# Side-chain requirements of a minibinder against a Shewanella acetyltransferase

The target was ribosomal protein S18-alanine N-acetyltransferase from an unclassified Shewanella.

Target sequence: MTRQLTGLSLSDISAMASIAQQLDYPLSETSLQGCFGALYRVSGIRVVDELVGFCICQQIIDEVTLLDICVAPAYQGQGIGCQLLQDSQQAAKQANAVVIMLEVKASNLGAQRLYQKFGFEQTGKRPNYYQTPQGREDAILMDWRID

Starting minibinder sequence: MSERDEEFRDRAVRRLLEAIERALGRPATEEEAADFARALMGMNRTPANPEAIREALRELAERHGLPRDAF

The predicted pose of the binder on its target:
């Protein structure tokens, strides 16, 4: 199946919200609509015409924040998250950024290993930042410095 | 509105303000922080014209001592 990486538009909001809902970690369409304003880059991967993953970045001056990266459950484990992350790194370089920053739950070791594989390093944490059913959980801060 | 929605917005605003403060070389005043946060939140409510919003951010940057091309 051919995978195509593209920039996304407002017409993709419903598909993006559906992917987040499938992950049981929803984002409202209102929040997603805001990601198509200035300072944002939104990309996704389609299989045929179906959106199967997306990435949302915010760039302010020369600093990028990776705000969200989501892959539909049926397509996980197939390198789509890797491809989205690599695209984000290339886009940040092309936009003259000096860093990509992100925040990830301390318990999400899989995502942390993915980010480490792509050159991100832990720079700190925000104690008790995330609310979970088990209580509050730290956010791990990770940066990728662009040489 | 979900907890993820709140976390997402708080992160976007915080990262904006952190970047502004690094560019200023000092903490933002309450007025400066409110100005930039309102500009970002306006974009989230009515993102129909990104270039007009970017120009507003550039004007705000100049007003608070940042170069226009920061945005």
């Amino acid at each position: 199946m051919t995978r195509q990486l593209t920039g996304l538009s407002l017409s993709d909001i419903s598909a993006m919200a559906s992917i987040a809902q499938q992950l049981d970690y929803p984002l409202s369409e209102t929040s997603l609509q805001g990601c198509f304003g200035a300072l944002y880059r939104v990309s996704g991967i389609r299989v045929v015409d179906e959106l199967v993953g997306f990435c949302i970045c915010q760039q302010i001056i020369d600093e990028v924040t990776l705000l969200d990266i989501c892959v539909a459950p049926a397509y996980q484990g197939q390198g789509i998250g890797c491809q989205l992350l690599q695209d984000s790194q290339q886009a940040a370089k092309q936009a003259n950024a000096v860093v990509i920053m992100l925040e990830v739950k301390a318990s999400n070791l899989g995502a942390q290993r993915l980010y480490q594989k792509f050159g991100f390093e832990q720079t700190g944490k925000r104690p008790n930042y995330y609310q979970t059913p088990q209580g509050r959980e730290d956010a791990i801060l990770m940066d990728w410095r662009i040489d | 509105m979900s907890e993820r929605d709140e976390e997402f917005r708080d992160r976007a605003v915080r990262r904006l303000l952190e970047a502004i403060e690094r560019a200023l070389g000092r903490p933002a005043t309450e007025e400066e922080a409110a100005d930039f946060a309102r500009a970002l939140m306006g974009m989230n409510r009515t993102p129909a014209n990104p270039e007009a919003i970017r120009e507003a951010l550039r004007e705000l940057a100049e007003r608070h001592g940042l170069p226009r091309d920061a945005f």

Every structure and binding outcome described here was predicted computationally rather than measured.

## The first helix and its surroundings

The model suggested that the first mutant, R4E + R14I, severely hindered recognition of the target. In the starting design, R4 on the binder's first helix lay against target Y25, P26 and L27, hydrogen-bonded to the Y25 backbone and formed a salt bridge with D68. Further along that helix, binder R14 paired with target E103, hydrogen-bonded to Y129 and rested against R126 despite their like charges. The mutant could not be placed reliably on the target. Glutamate might have been repelled by target D68, and isoleucine could not supply arginine's polar bonds, but the two effects could not be separated.

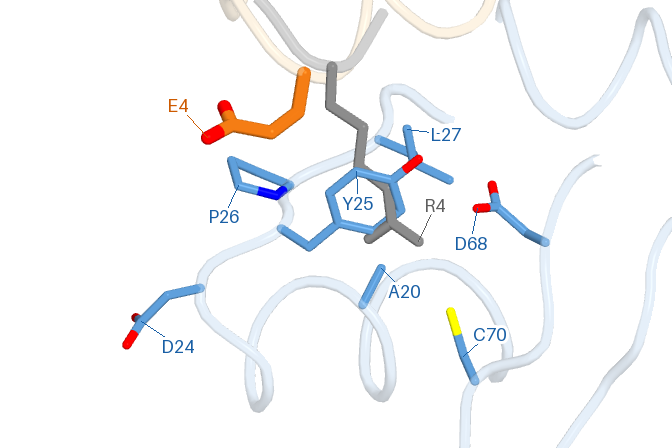
The R4E substitution, with the old side chain in gray, the new one in orange and target residues, including Y25, P26, L27 and D68, in blue. Throughout, dashed lines are the polar contacts of just the one model drawn; some don't hold up in repeat predictions, and the text doesn't count them.

For R14N + L40M, the prediction was reduced binding relative to the starting design. The shorter, neutral N14 kept none of the arginine's contacts, while position 40, on the binder's second helix, exchanged target Y40 for L39. Binder R11 acquired a salt bridge with target E103, but binder R4 lost its bonds to target Y25 and D68. Removal of R14 was a plausible cause, although the methionine may have contributed.

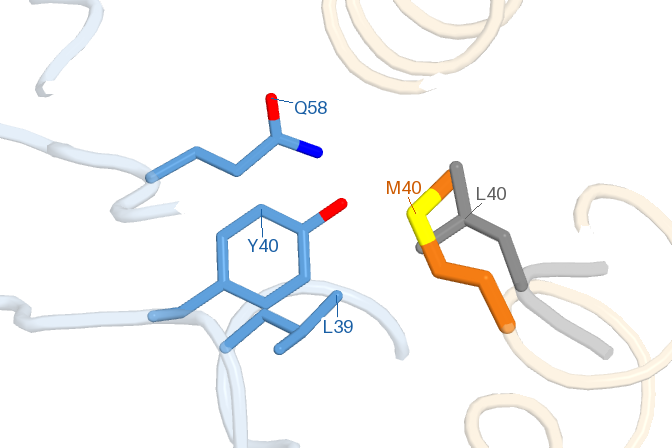
The L40M substitution beside target L39, Y40 and Q58.

The computed outcome for A12Q was a gain in binding. Alanine had contributed only a hydrogen bond from its backbone to target Q58. Glutamine preserved that bond, reached target Y40 and L67, and hydrogen-bonded to Y40. A longer side chain with a polar tip apparently suited a space lined by both hydrophobic surface and a tyrosine hydroxyl. Although a few contacts elsewhere lapsed, including that of binder F8 with target I56, this mutant became the best design so far.

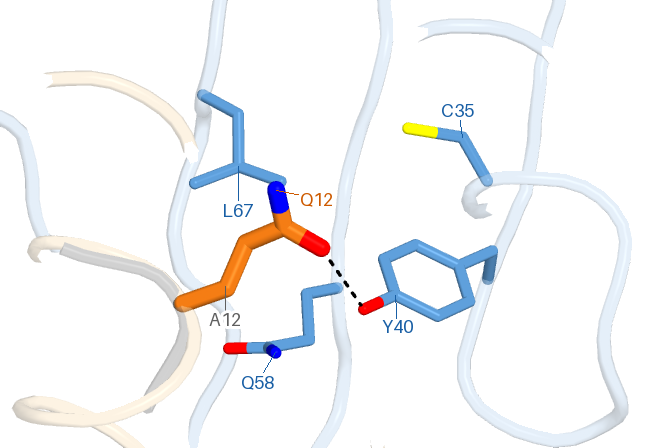
The A12Q substitution among target C35, Y40, Q58 and L67.

Introduced into that design, N44G left the predicted affinity about the same. In the A12Q background, this loop asparagine had no persistent contact with the target. Glycine formed a main-chain hydrogen bond with the backbone of target A38, but the added bond brought no evident advantage, and the substitution was not adopted at this step.

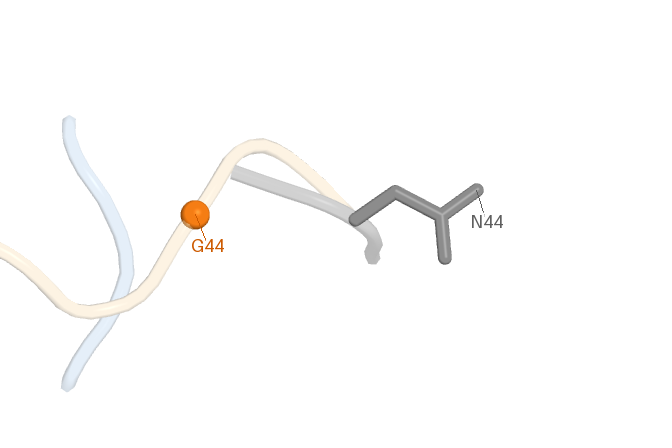
The N44G substitution, with the old binder superimposed on the new pose and no target residue near enough to draw.

## The middle and end of the first helix, and the binder's tail

When R11M + R15P was present, the binder's hold was predicted to loosen. Binder R11 had lain against target L67 and E103 and hydrogen-bonded to the L67 backbone, whereas methionine kept only the packing with L67. Binder R15 had touched target T65 and M101 and formed a salt bridge with E103, whereas proline reached only T65. Binder Q12 also lost its packing against target Y40 and L67. Proline lacks the amide hydrogen needed within a helix, so distortion may have compounded the lost bonds.

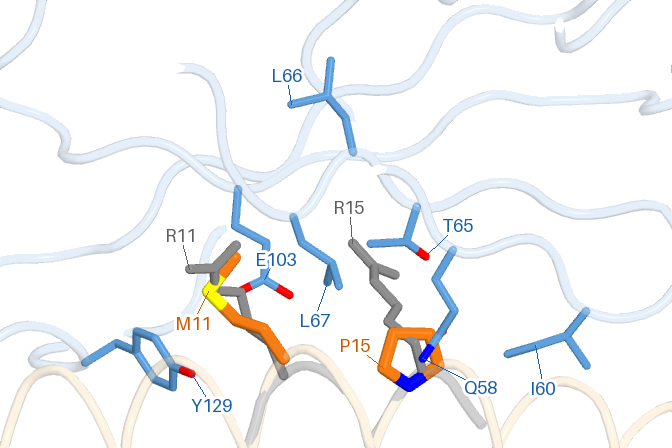
The R11M + R15P substitutions near target T65, L67 and E103.

With R14S in place, the target was engaged less well in the model than by the best design so far. Serine made no lasting contact, giving up the salt bridge with target E103, the hydrogen bond to Y129 and the packing against R126 and Y129. Binder E7 also ceased to rest on target Y129 and Y130. This single substitution agreed with both earlier mutants at position 14, suggesting that the site required arginine's reach and charge.

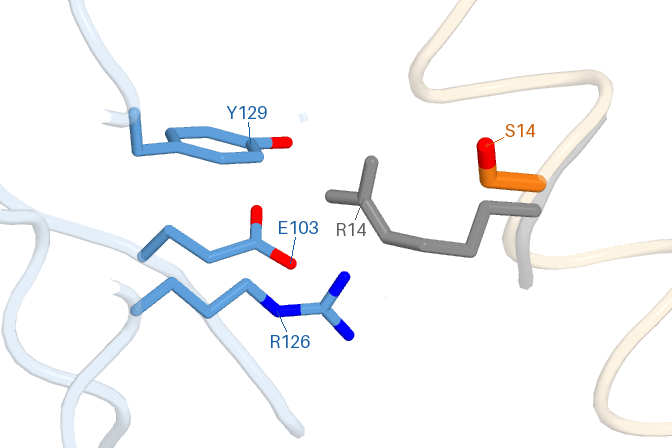
The R14S substitution facing target E103, R126 and Y129.

The model indicated that R22L hindered recognition. Binder R22, late in the first helix, had lain against target E63 and formed a salt bridge with it, but leucine only grazed that residue. New contacts from binder M43 and N44 to target L39 and G34, respectively, apparently did not make up for the lost charge pair.

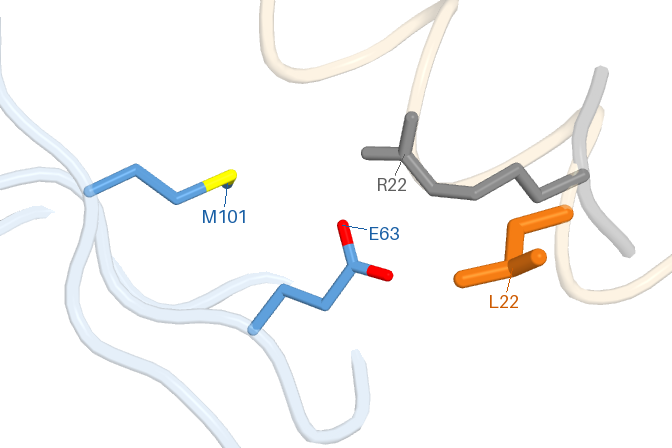
The R22L substitution near target E63 and M101.

The prediction for F71A was greatly reduced binding. In the best design so far, the binder's terminal phenylalanine rested on target I61, whereas alanine merely brushed target L39. Binder R14 also lost its packing with target Y129. These modest changes did not fully explain so large a loss, and the ring may also have supported the binder's own fold.

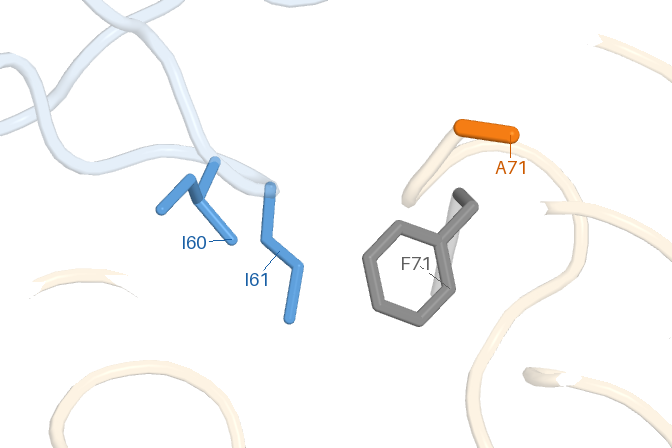
The F71A substitution beside target I60 and I61.

For R11L + A19R, the computed result was a gain in binding. Leucine at position 11 gave up the hydrogen bond to the backbone of target L67, but still lay against L67 and E103 and added T65. At position 19, alanine had touched only target I60, whereas arginine extended across I60, I61 and E63 and formed salt bridges with D62 and E63. Its aliphatic stem and charged tip seemed well matched to this run of hydrophobic and acidic residues, although neither substitution was tested alone. The tolerance of leucine also suggested that proline had been the greater problem in R11M + R15P. Both substitutions joined A12Q in the best design so far.

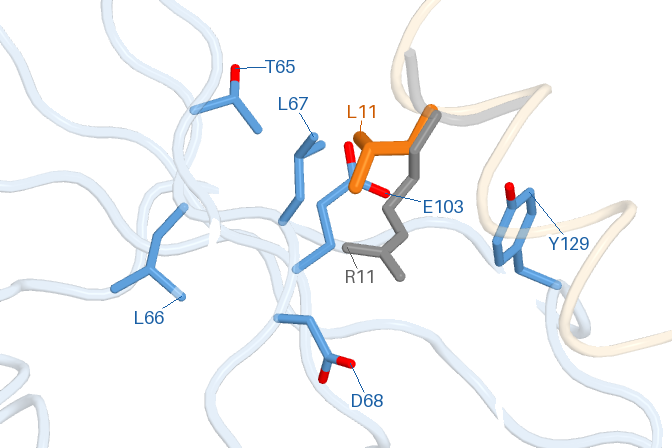
The R11L substitution among target T65, L67 and E103.

Introduced into this new background, R19T + M41E compromised the predicted affinity. Threonine still touched target I60 and I61 and hydrogen-bonded to E63, but the salt bridges with D62 and E63 were gone. Binder M41, on the second helix, had only skimmed target L39 and Y40, and glutamate made no stable contact. The result was consistent with a need for positive charge at position 19, although a cost from M41E could not be excluded.

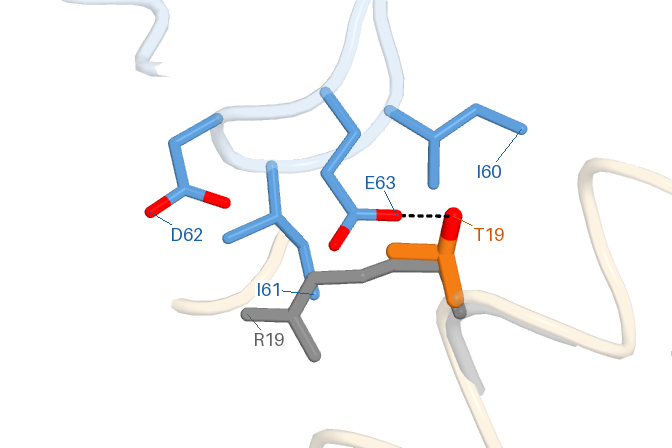
The R19T substitution alongside target I60, I61, D62 and E63.

## The first helix and the binder's loops

With E7I + L16Y present, the binder's hold was expected to loosen sharply. Binder E7 had hydrogen-bonded to target Y25 and lain against Y129 and Y130, while binder L16 sat on target I60. No dependable arrangement of the mutant complex emerged, so its contacts were unknown. Isoleucine could not have kept the side-chain hydrogen bond, and tyrosine may have been too bulky at position 16, but either could have been responsible.

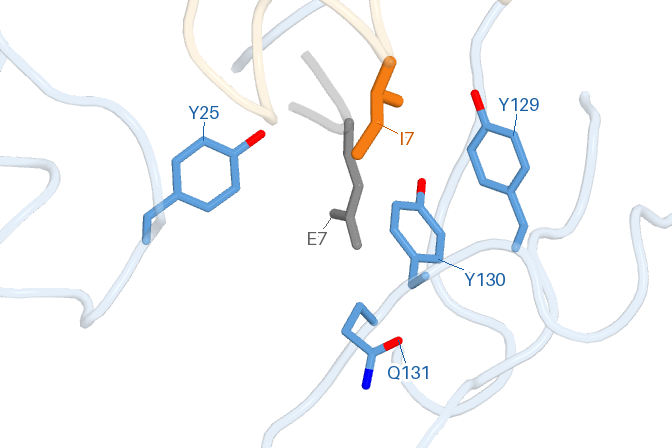
The E7I substitution near target Y25, Y129, Y130 and Q131.

With R4V + R22P in place, modelled engagement was far poorer than with the best design so far. Valine lay against target Y25, P26 and L27 but could not replace arginine's salt bridge with D68, and proline lost the bridge with target E63. Hydrogen bonds from binder E7 to target Y25 and from binder Q12 to target Q58 also disappeared, although others formed. Removing charge pairs at both ends of the helix probably contributed, as might distortion by proline.

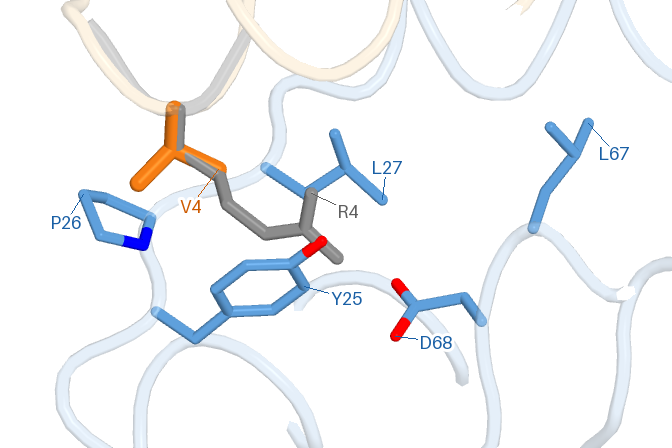
The R4V substitution beside target Y25, P26, L27 and D68.

The model suggested that A28L enhanced recognition. Neither alanine nor leucine at this binder loop position made a persistent contact with the target, and the only new interaction was between binder R45 and target A38. The contacts therefore offered little explanation, though leucine may have acted indirectly through the binder's conformation. A28L was carried into the best design so far.

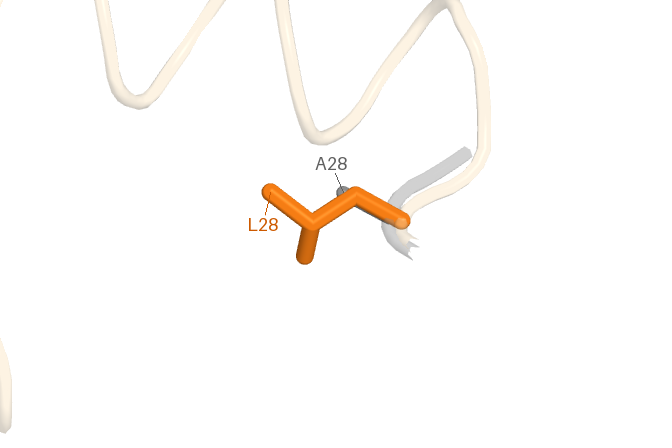
The A28L substitution, with no target residue close enough to be shown.

The prediction for E3D was essentially unchanged binding. Binder E3 had leaned on target Q131, whereas the shorter aspartate only brushed Q131 and Y25. That contact at the start of the helix seemed to matter little, at least while the charge was conserved, and glutamate was retained.

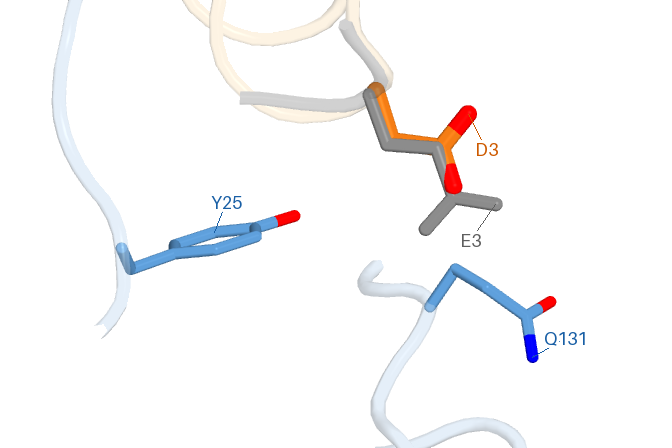
The E3D substitution near target Y25 and Q131.

The computed outcome for L16E + R45K was a large loss of binding. Glutamate still touched target I60, as leucine had, while lysine lost arginine's contact with target A38. Binder E7 also lost its packing against target Y25 and Y129, amid other shifts along the helix. Placing a carboxylate against a hydrophobic side chain probably carried a desolvation cost even though the contact survived, but the share due to R45K was unresolved.

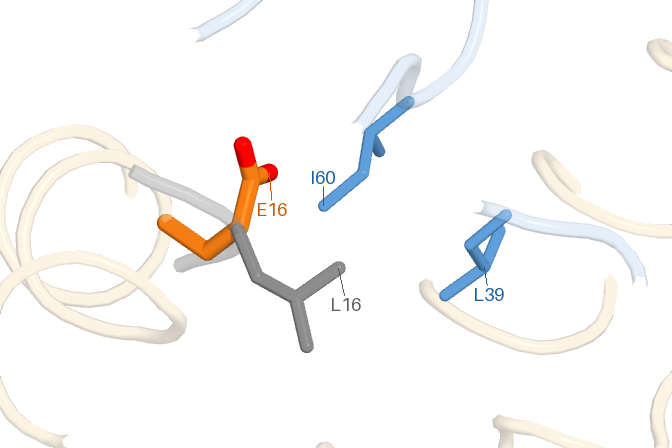
The L16E substitution beside target L39 and I60.

Introduced alone, M43Y lowered the predicted affinity. This loop methionine had rested on target A38, with a hydrogen bond joining their backbones. Tyrosine kept neither interaction, and binder R45 and I53 also lost touch with A38, although binder L57 reached target L39. The rigid ring may have been unable to fit where the flexible methionine had, displacing the loop.

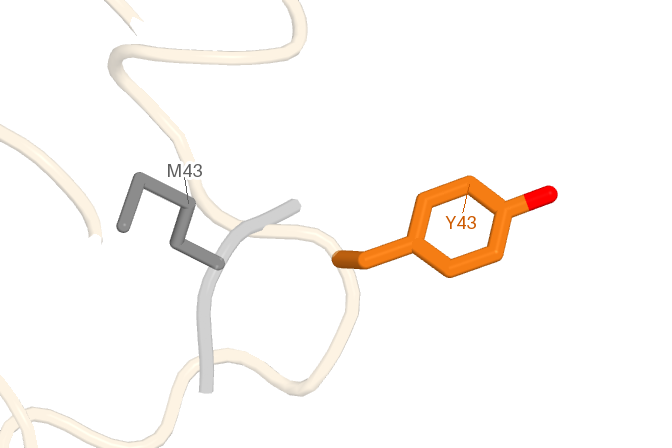
The M43Y substitution, with the old binder overlaid on the new pose and no target residue within drawing distance.

Provided N44G + N49T was present, the binder's hold was predicted to tighten. Position 44 only skimmed the target loop around F36 and G37 before and after, and threonine lost the faint contact of binder N49 with target A38. The new interactions arose between the substituted sites: binder P47 met target R41, and binder A48 settled against target A38 with a hydrogen bond between their backbones, while binder R45 released it. The pair probably reshaped the loop. Because N44G had been neutral in an earlier background, the benefit could have come from N49T, from the combination or from the changed context. Both substitutions were kept.

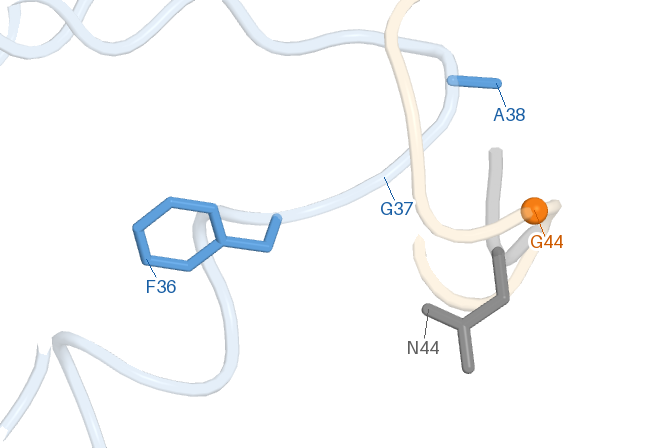
The N44G substitution near target F36, G37 and A38.

## The interface as a whole

The best design overall carried R11L + A12Q + A19R + A28L + N44G + N49T. It was predicted to bind far better than the starting design, and its interface was modelled with confidence.

Final sequence: MSERDEEFRDLQVRRLLERIERALGRPLTEEEAADFARALMGMGRTPATPEAIREALRELAERHGLPRDAF

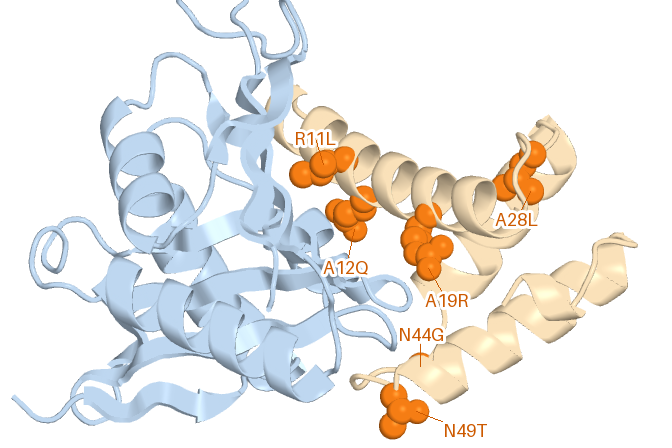
The whole final complex, with the target in pale blue, the binder in pale orange and the side chains that differ from the start as orange spheres.

The predictions favored a binder whose first helix carried most of the interface and offered long, positive side chains to the target's acidic residues. Binder R4 paired with target D68, binder R14 and R15 with target E103, binder R19 with target D62 and E63, and binder R22 with target E63. Single substitutions supported this preference at positions 14 and 22, whereas the evidence at the other sites came from paired changes.

Between these charges, the favored binder had leucine at position 11 against target T65 and L67, glutamine at 12 reaching target Y40, and leucine at 16 on target I60. Binder E7 lay among the target's tyrosines. Binder D5 hydrogen-bonded to target S28 and S31, and binder F8 met target L27, C35 and L67, although neither position was varied. Beyond the helix, the predictions favored M43 in a binder loop lying close to target A38, the pairing of G44 with T49, and large hydrophobic residues at binder positions 28 and 71, whose effects may have been indirect.

The predictions disfavored removing the salt-bridging arginines, placing tyrosine at position 43 and trimming position 71 to alanine. On the less certain evidence of double mutants, they also argued against proline in the first helix, a nonpolar residue at position 7, and an acidic or bulky aromatic residue at position 16.